Side-chain edits in a minibinder against elongation factor Tu

The target was elongation factor Tu from Bacteroidota: MNNSELILVKARLKMRTSNDGGRKTGFLSGLRPNHVFEYYDDGFLRTYIGDIQFEGQELIMPGEEKEVLVRFLDHPSIHVYLQIGRKWWIHEGARCTGEAEILEIKLPTTITKK

Starting binder: MKAKKYDLKGDKTVTVFKTKEGDIAFLFHDKKKDTSWGIEVVISEEDADRVYENPLLTNLFIDLSPLLEFR

Structure prediction before any mutation:
């Protein structure tokens, strides 16, 4: 999967502390958590696909706030959320581990038929 | 509706099915606590078909290994 087919979002990521229910460990660039933009009352967590990218070999630790690049898999239903300032939540299964805010958006330059 | 049910470690199960919208869904059940929760993974219908046939392919999209500890 290459960047020209992905939705590129620069985001301000805020990870919950371990004491506040977040991760117990840090994570490296490339983590693919559950990205949640809305909660529904149907018992299911609707999750979008994207990896969290940042420079370096260091970990983002619980409780940290960082600017990151999230590379979302394009899907028709995500576009309603693509607005500067839109917040969304980071989950690992049922557990919310953080939140993010859209700072910049770059839409795909290559359209992939699906 | 077609679904596939798998036993997981710790007296848990996961039921895998496609939604009517063409997404892939996982319903997790804890037999000891008698609780359930689900995720709906928003991907293409083609990719959902592939994951339905082989749920471990979900790892190409999300880091799901902590949730899928098969018996």
């Amino acid at each position: 999967m290459n960047n020209s087919e992905l939705i590129l979002v620069k985001a301000r990521l805020k990870m919950r502390t371990s004491n506040d229910g977040g991760r117990k460990t840090g994570f490296l660039s490339g983590l693919r958590p559950n990205h949640v933009f809305e909660y529904y009352d149907d018992g299911f967590l609707r999750t979008y696909i994207g990896d969290i990218q940042f420079e370096g070999q260091e970990l983002i630790m619980p409780g940290e706030e960082k600017e990151v690049l999230v590379r979302f898999l394009d899907h028709p239903s995500i576009h309603v959320y693509l607005q500067i300032g839109r917040k969304w939540w980071i989950h690992e299964g049922a557990r919310c581990t953080g939140e993010a805010e859209i700072l910049e958006i770059k839409l795909p330059t290559t359209i992939t038929k699906k | 509706m077609k679904a596939k049910k798998y036993d997981l470690k710790g007296d848990k199960t996961v039921t895998v099915f496609k939604t009517k919208e063409g997404d892939i869904a996982f319903l997790f059940h804890d037999k000891k606590k008698d609780t359930s929760w689900g995720i709906e993974v928003v991907i293409s219908e083609e990719d959902a078909d592939r994951v339905y046939e082989n749920p471990l392919l979900t790892n190409l999209f999300i880091d799901l290994s902590p949730l899928l500890e098969f018996r």

All structures and binding effects below were computed rather than measured, and these predictions could be mistaken.

1. Changing the binder's leucine 67 to asparagine left predicted affinity about unchanged. This loop leucine only grazed target Gly93, and asparagine found no steady partner, so there was probably little to lose. The starting binder remained the parent sequence, which was replaced only when a mutant improved on it.

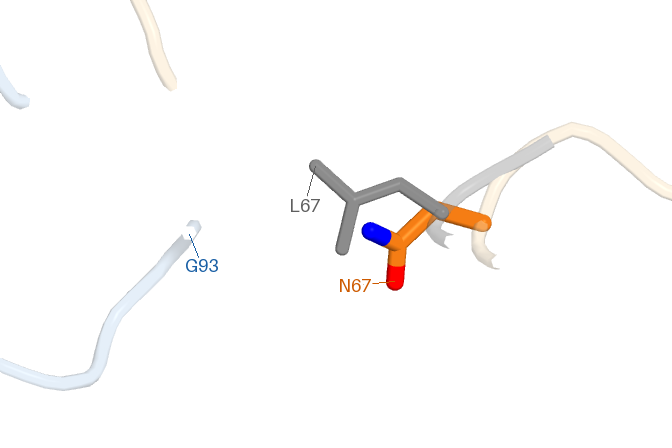
Leucine 67 to asparagine near target Gly93, with the old side chain gray, the new one orange and the target blue. Dashes in these pictures mark polar contacts in a single prediction; the discussion ignores those that don't recur across predictions.

2. With leucine 67 to tyrosine, predicted binding stayed about level. The larger ring settled against target Gly93, but binder Asp63 lost hydrogen bonds and packing with target Arg32. The gain and loss may have offset each other.

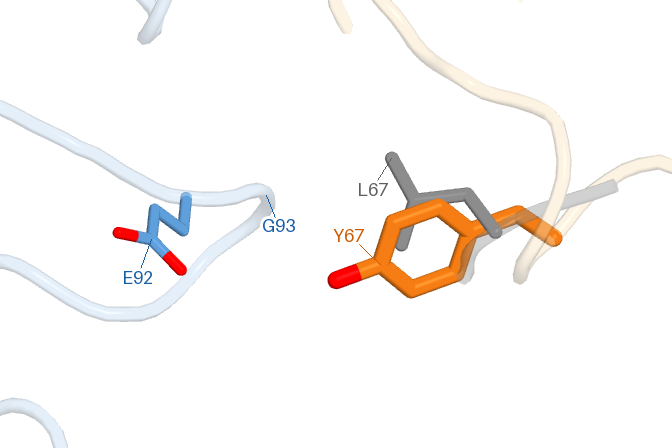
Leucine 67 to tyrosine, with target Glu92 and Gly93.

3. In the modelled complex, the leucine 27 to glutamine mutant bound far less favorably than the parent sequence. Both side chains reached target Phe44 from the binder's third strand, but a polar amide was probably a poor substitute for hydrocarbon against that ring. Binder Asp63 also lost its salt bridge to target Arg32.

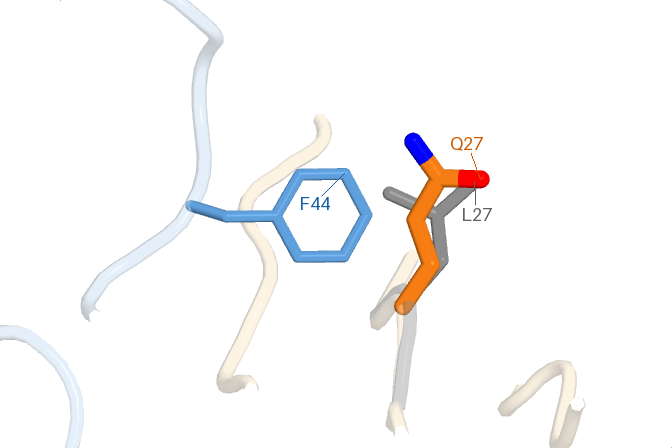
Leucine 27 to glutamine, with target Phe44.

4. Changing isoleucine 43 to arginine sharply lowered predicted affinity. This loop position left target Ile49 for target Leu73, which lost its contact with binder Phe61. A long, charged side chain may have disrupted this nonpolar patch.

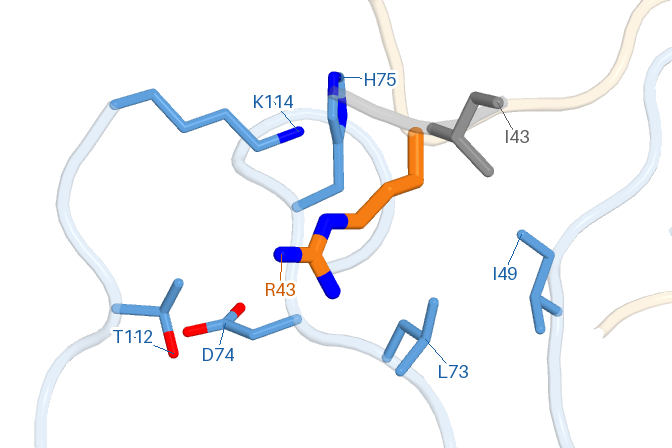
Isoleucine 43 to arginine, with target Ile49, Leu73, Asp74 and His75.

5. With aspartate 23 to asparagine, predicted binding rose, and the edit was carried forward. Either residue, on the third strand, only brushed target His75. However, the backbone of binder Ile43 gained a hydrogen bond to that histidine, and binder Glu40 no longer sat near the like charge of target Asp42. The benefit of removing a negative charge therefore seemed indirect.

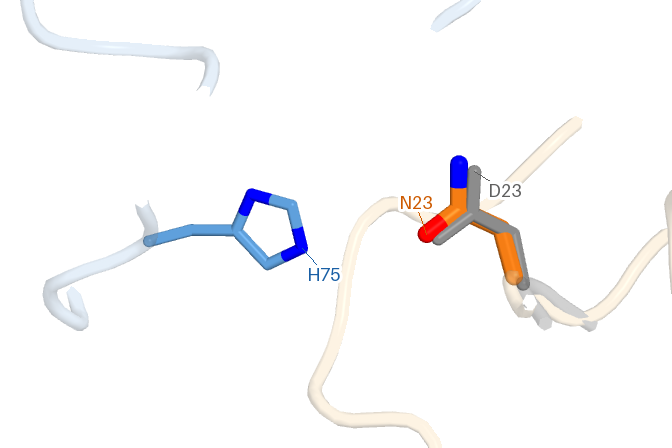
Aspartate 23 to asparagine, with target His75.

6. The isoleucine 39 to serine mutant was computed to bind about as favorably as the new parent sequence. On the fourth strand, isoleucine had rested against target Asn34 and Thr47. Serine instead touched target Leu45 and hydrogen-bonded to Thr47, perhaps compensating for the lost packing.

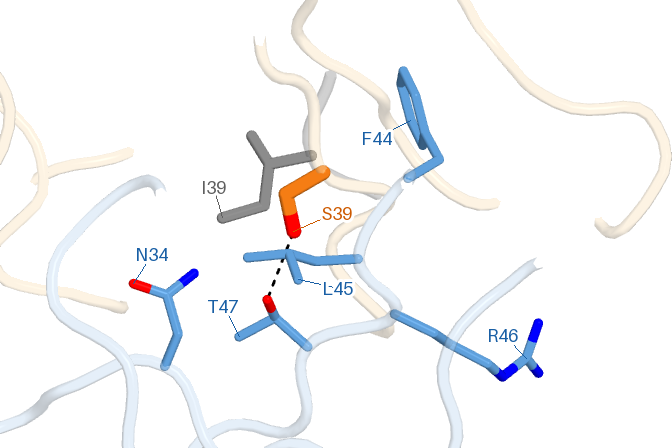
Isoleucine 39 to serine, with target Asn34, Leu45 and Thr47.

7. Changing isoleucine 39 to valine kept predicted affinity much the same. The shorter side chain gave up target Asn34 but still met Thr47. Like isoleucine, valine branches at its beta carbon, a shape well suited to strands.

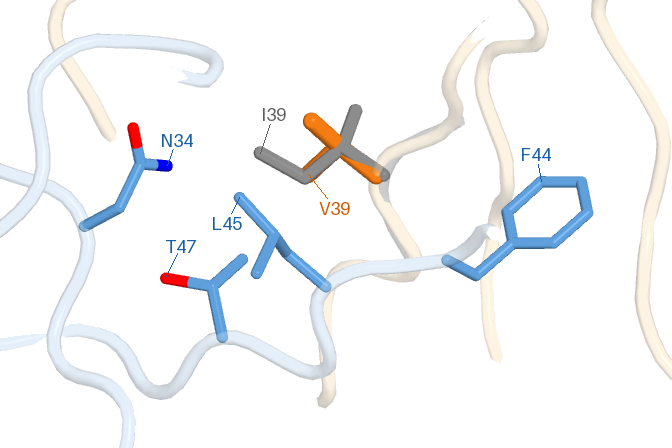
Isoleucine 39 to valine, with target Asn34 and Thr47.

8. Given isoleucine 43 to histidine, modelled binding held roughly steady. The ring preserved packing against target Ile49, although the backbone hydrogen bond to target His75 disappeared. That bond was apparently dispensable.

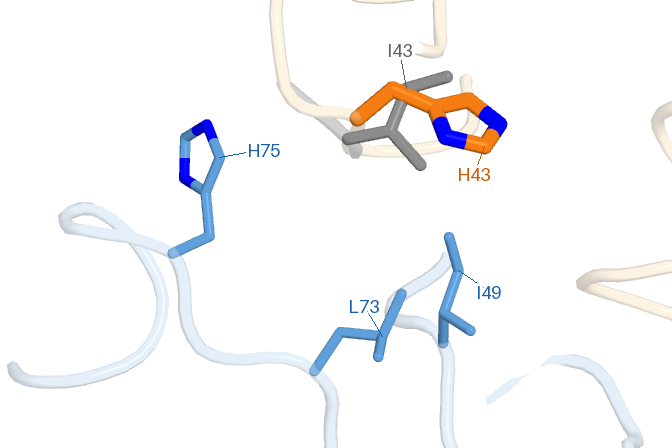
Isoleucine 43 to histidine, with target Ile49, Leu73 and His75.

9. The phenylalanine 61 to tryptophan mutant was predicted to bind about as well as the parent sequence. Phenylalanine, on the second helix, had lain against target Ile49 and Leu73, whereas the bulkier tryptophan made no lasting target contact. Binder Glu40 gained a backbone hydrogen bond to target Thr47, but whether that made up the loss was unclear.

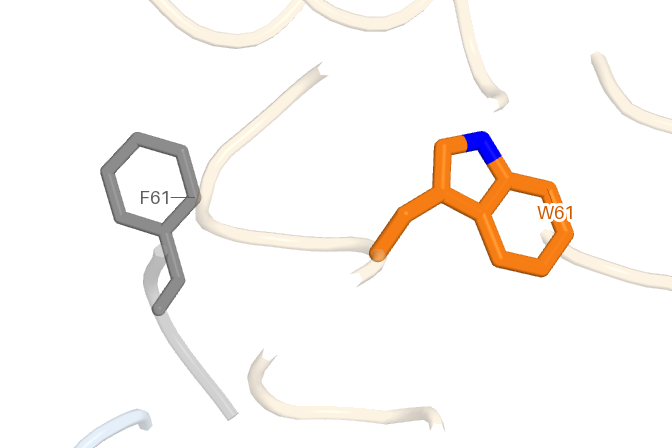
Phenylalanine 61 to tryptophan, with the old binder overlaid on the new pose and no target residue near enough to draw.

10. Changing isoleucine 43 to serine made little difference to predicted affinity. Serine only skimmed target Ile49 and His75, both of which isoleucine had engaged. This suggested that arginine had suffered from its charge or length more than from the removal of isoleucine.

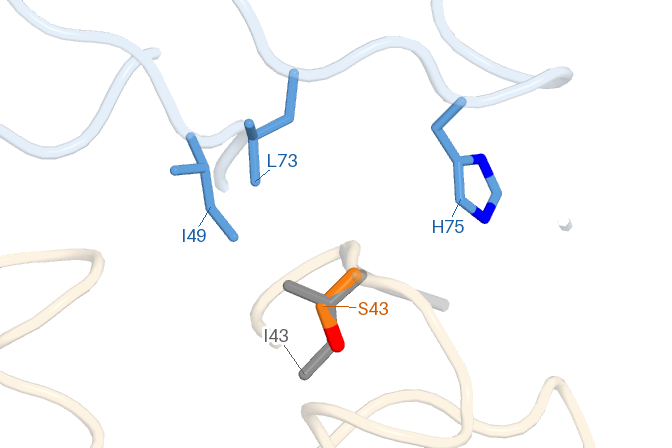
Isoleucine 43 to serine, with target Ile49, Leu73 and His75.

11. With leucine 67 to tyrosine, now in a binder carrying Asn23, predicted binding rose, and the edit joined the parent sequence. The ring again packed against target Gly93, where the lack of a side chain can let a flat group approach the backbone. Binder Asp63 again lost hydrogen bonds to target Arg32, so the contacts did not clearly explain why the edit helped only this time.

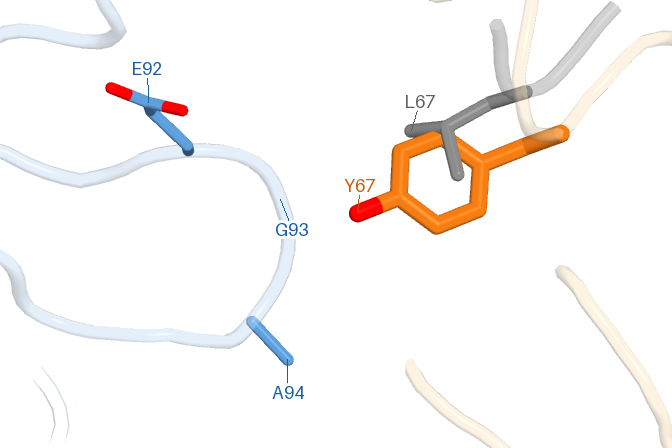
Leucine 67 to tyrosine, with target Glu92, Gly93 and Ala94.

12. In the model, the valine 42 to asparagine mutant bound less favorably than the parent sequence. Valine, in the loop after the fourth strand, had nestled among target Arg46, Thr47, Tyr48 and His75. Asparagine kept the backbone pairing with Thr47 and added a hydrogen bond there, but packed only against Tyr48 and His75. The added bond apparently could not replace valine's nonpolar fit.

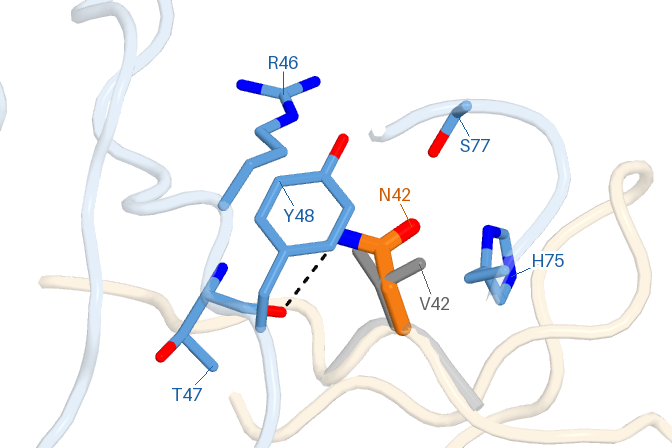
Valine 42 to asparagine, with target Arg46, Thr47, Tyr48 and His75.

13. Changing glycine 38 to serine greatly reduced predicted affinity. This fourth-strand glycine had formed backbone hydrogen bonds with target Gly43 and Leu45. Serine lost the Gly43 bond and pressed against target Phe44, which lost contact with binder Leu27. These changes alone did not establish why the penalty was so large.

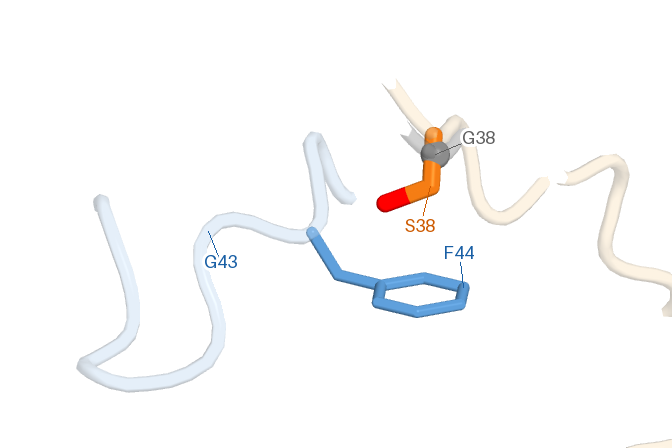
Glycine 38 to serine, with target Gly43 and Phe44.

14. Given glycine 10 to asparagine, computed binding stayed about level. Neither residue made steady contact with the target from this loop, which probably explained the tolerance.

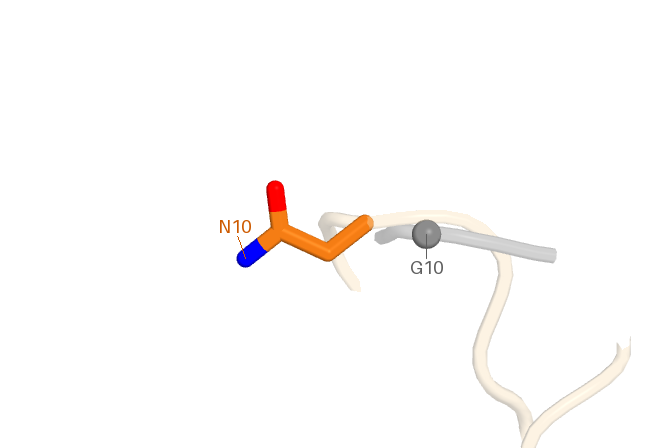
Glycine 10 to asparagine, with no target residue near enough to draw.

15. The valine 42 to glutamine mutant was predicted to bind less well than the parent sequence. Glutamine retained all of valine's partners, but packing was lost between binder Ala25 and target Phe44, and between binder Glu40 and target Arg46. Together, the two amide mutants suggested a preference for a compact, nonpolar side chain here.

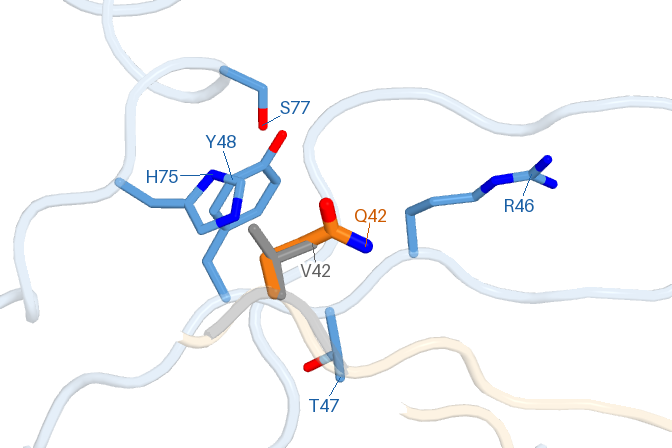
Valine 42 to glutamine, with target Arg46, Thr47, Tyr48 and His75.

16. Changing isoleucine 39 to proline lowered predicted affinity steeply. Proline scarcely reached target Thr47, binder Val41 lost its packing there, and binder Gly38 lost its bond to target Gly43. Proline restricts the backbone and lacks an amide hydrogen, so it probably distorted the strand that paired with the target.

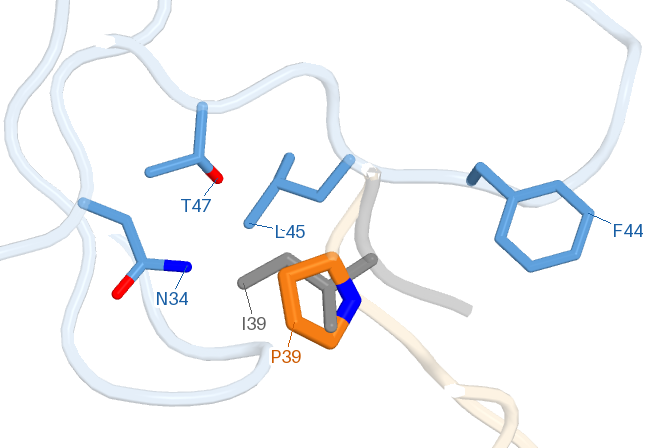
Isoleucine 39 to proline, with target Asn34, Phe44, Leu45 and Thr47.

17. With glycine 38 to phenylalanine, predicted binding remained about the same. Like serine, phenylalanine lost the bond to target Gly43 and met target Phe44, from which binder Phe17, Ala25 and Leu27 now parted. The large ring may have replaced the displaced packing in a way that small, polar serine could not.

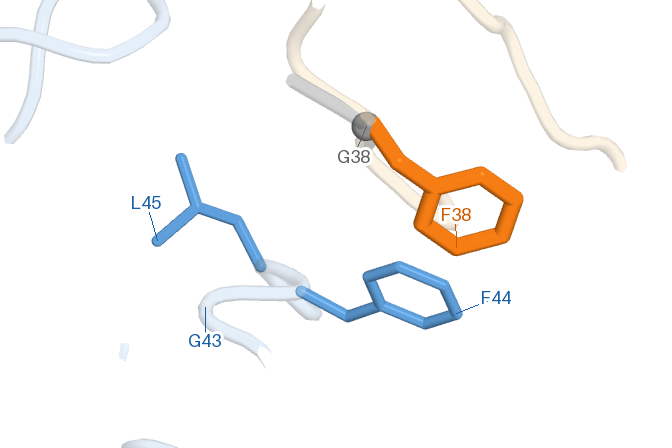
Glycine 38 to phenylalanine, with target Gly43, Phe44 and Leu45.

18. In the computed complex, the isoleucine 39 to alanine mutant bound less favorably than the parent sequence. Its methyl group made only glancing contact with target Thr47, and binder Gly38 lost its bond to target Gly43. Valine and serine, tolerated in an earlier parent sequence, had both engaged Thr47, suggesting that either packing or a hydrogen bond there could suffice.

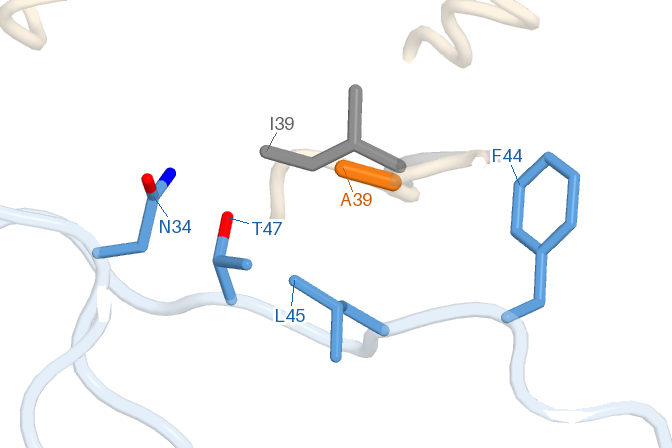
Isoleucine 39 to alanine, with target Phe44, Leu45 and Thr47.

19. Changing isoleucine 62 to threonine raised predicted affinity, and the edit was kept. This loop residue still leaned on target Ile49, but now also hydrogen-bonded to target Asn34 and the backbone of target Pro33. Threonine's methyl and hydroxyl groups seemed to suit this border between nonpolar and polar surface. Binder Ile39 also gained packing against target Asn34 and Leu45.

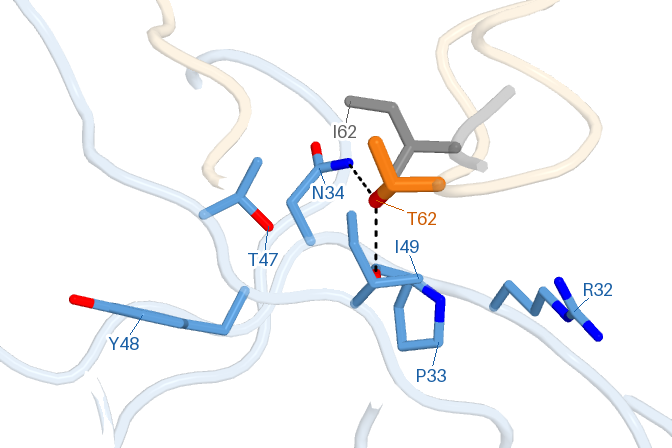
Isoleucine 62 to threonine, with target Pro33, Asn34 and Ile49.

The best design combined aspartate 23 to asparagine, isoleucine 62 to threonine and leucine 67 to tyrosine. It was predicted to bind far more favorably than the starting binder, with a confidently modelled interface.

Final binder: MKAKKYDLKGDKTVTVFKTKEGNIAFLFHDKKKDTSWGIEVVISEEDADRVYENPLLTNLFTDLSPYLEFR

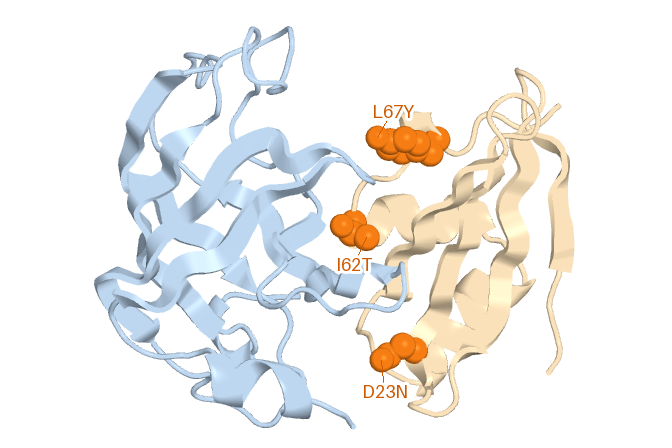
The final complex, with the target pale blue, the binder pale orange and the side chains that differ from the start as orange spheres.

The predictions favored a binder whose residues 38 to 42 paired backbone to backbone with target Gly43, Leu45 and Thr47. Within that stretch, they favored glycine at 38 (with phenylalanine tolerated), a side chain at 39 able to engage target Thr47, and compact, nonpolar valine at 42. Binder Trp37 and Val41 added packing, and Glu40 formed a salt bridge with target Arg46, though these three were never varied.

Around this strand, the favored binder covered target Phe44 with nonpolar Phe17 and Leu27. It placed threonine at 62 to meet both polar and nonpolar partners, and combined neutral asparagine at 23 with a tyrosine at 67 lying against target Glu92 and Gly93. Binder positions 10 and 61 accepted the edits tried, and 43 accepted histidine or serine. The predictions argued most strongly against glutamine at 27, serine at 38, proline at 39 and arginine at 43, and also disfavored alanine at 39 and either amide at 42.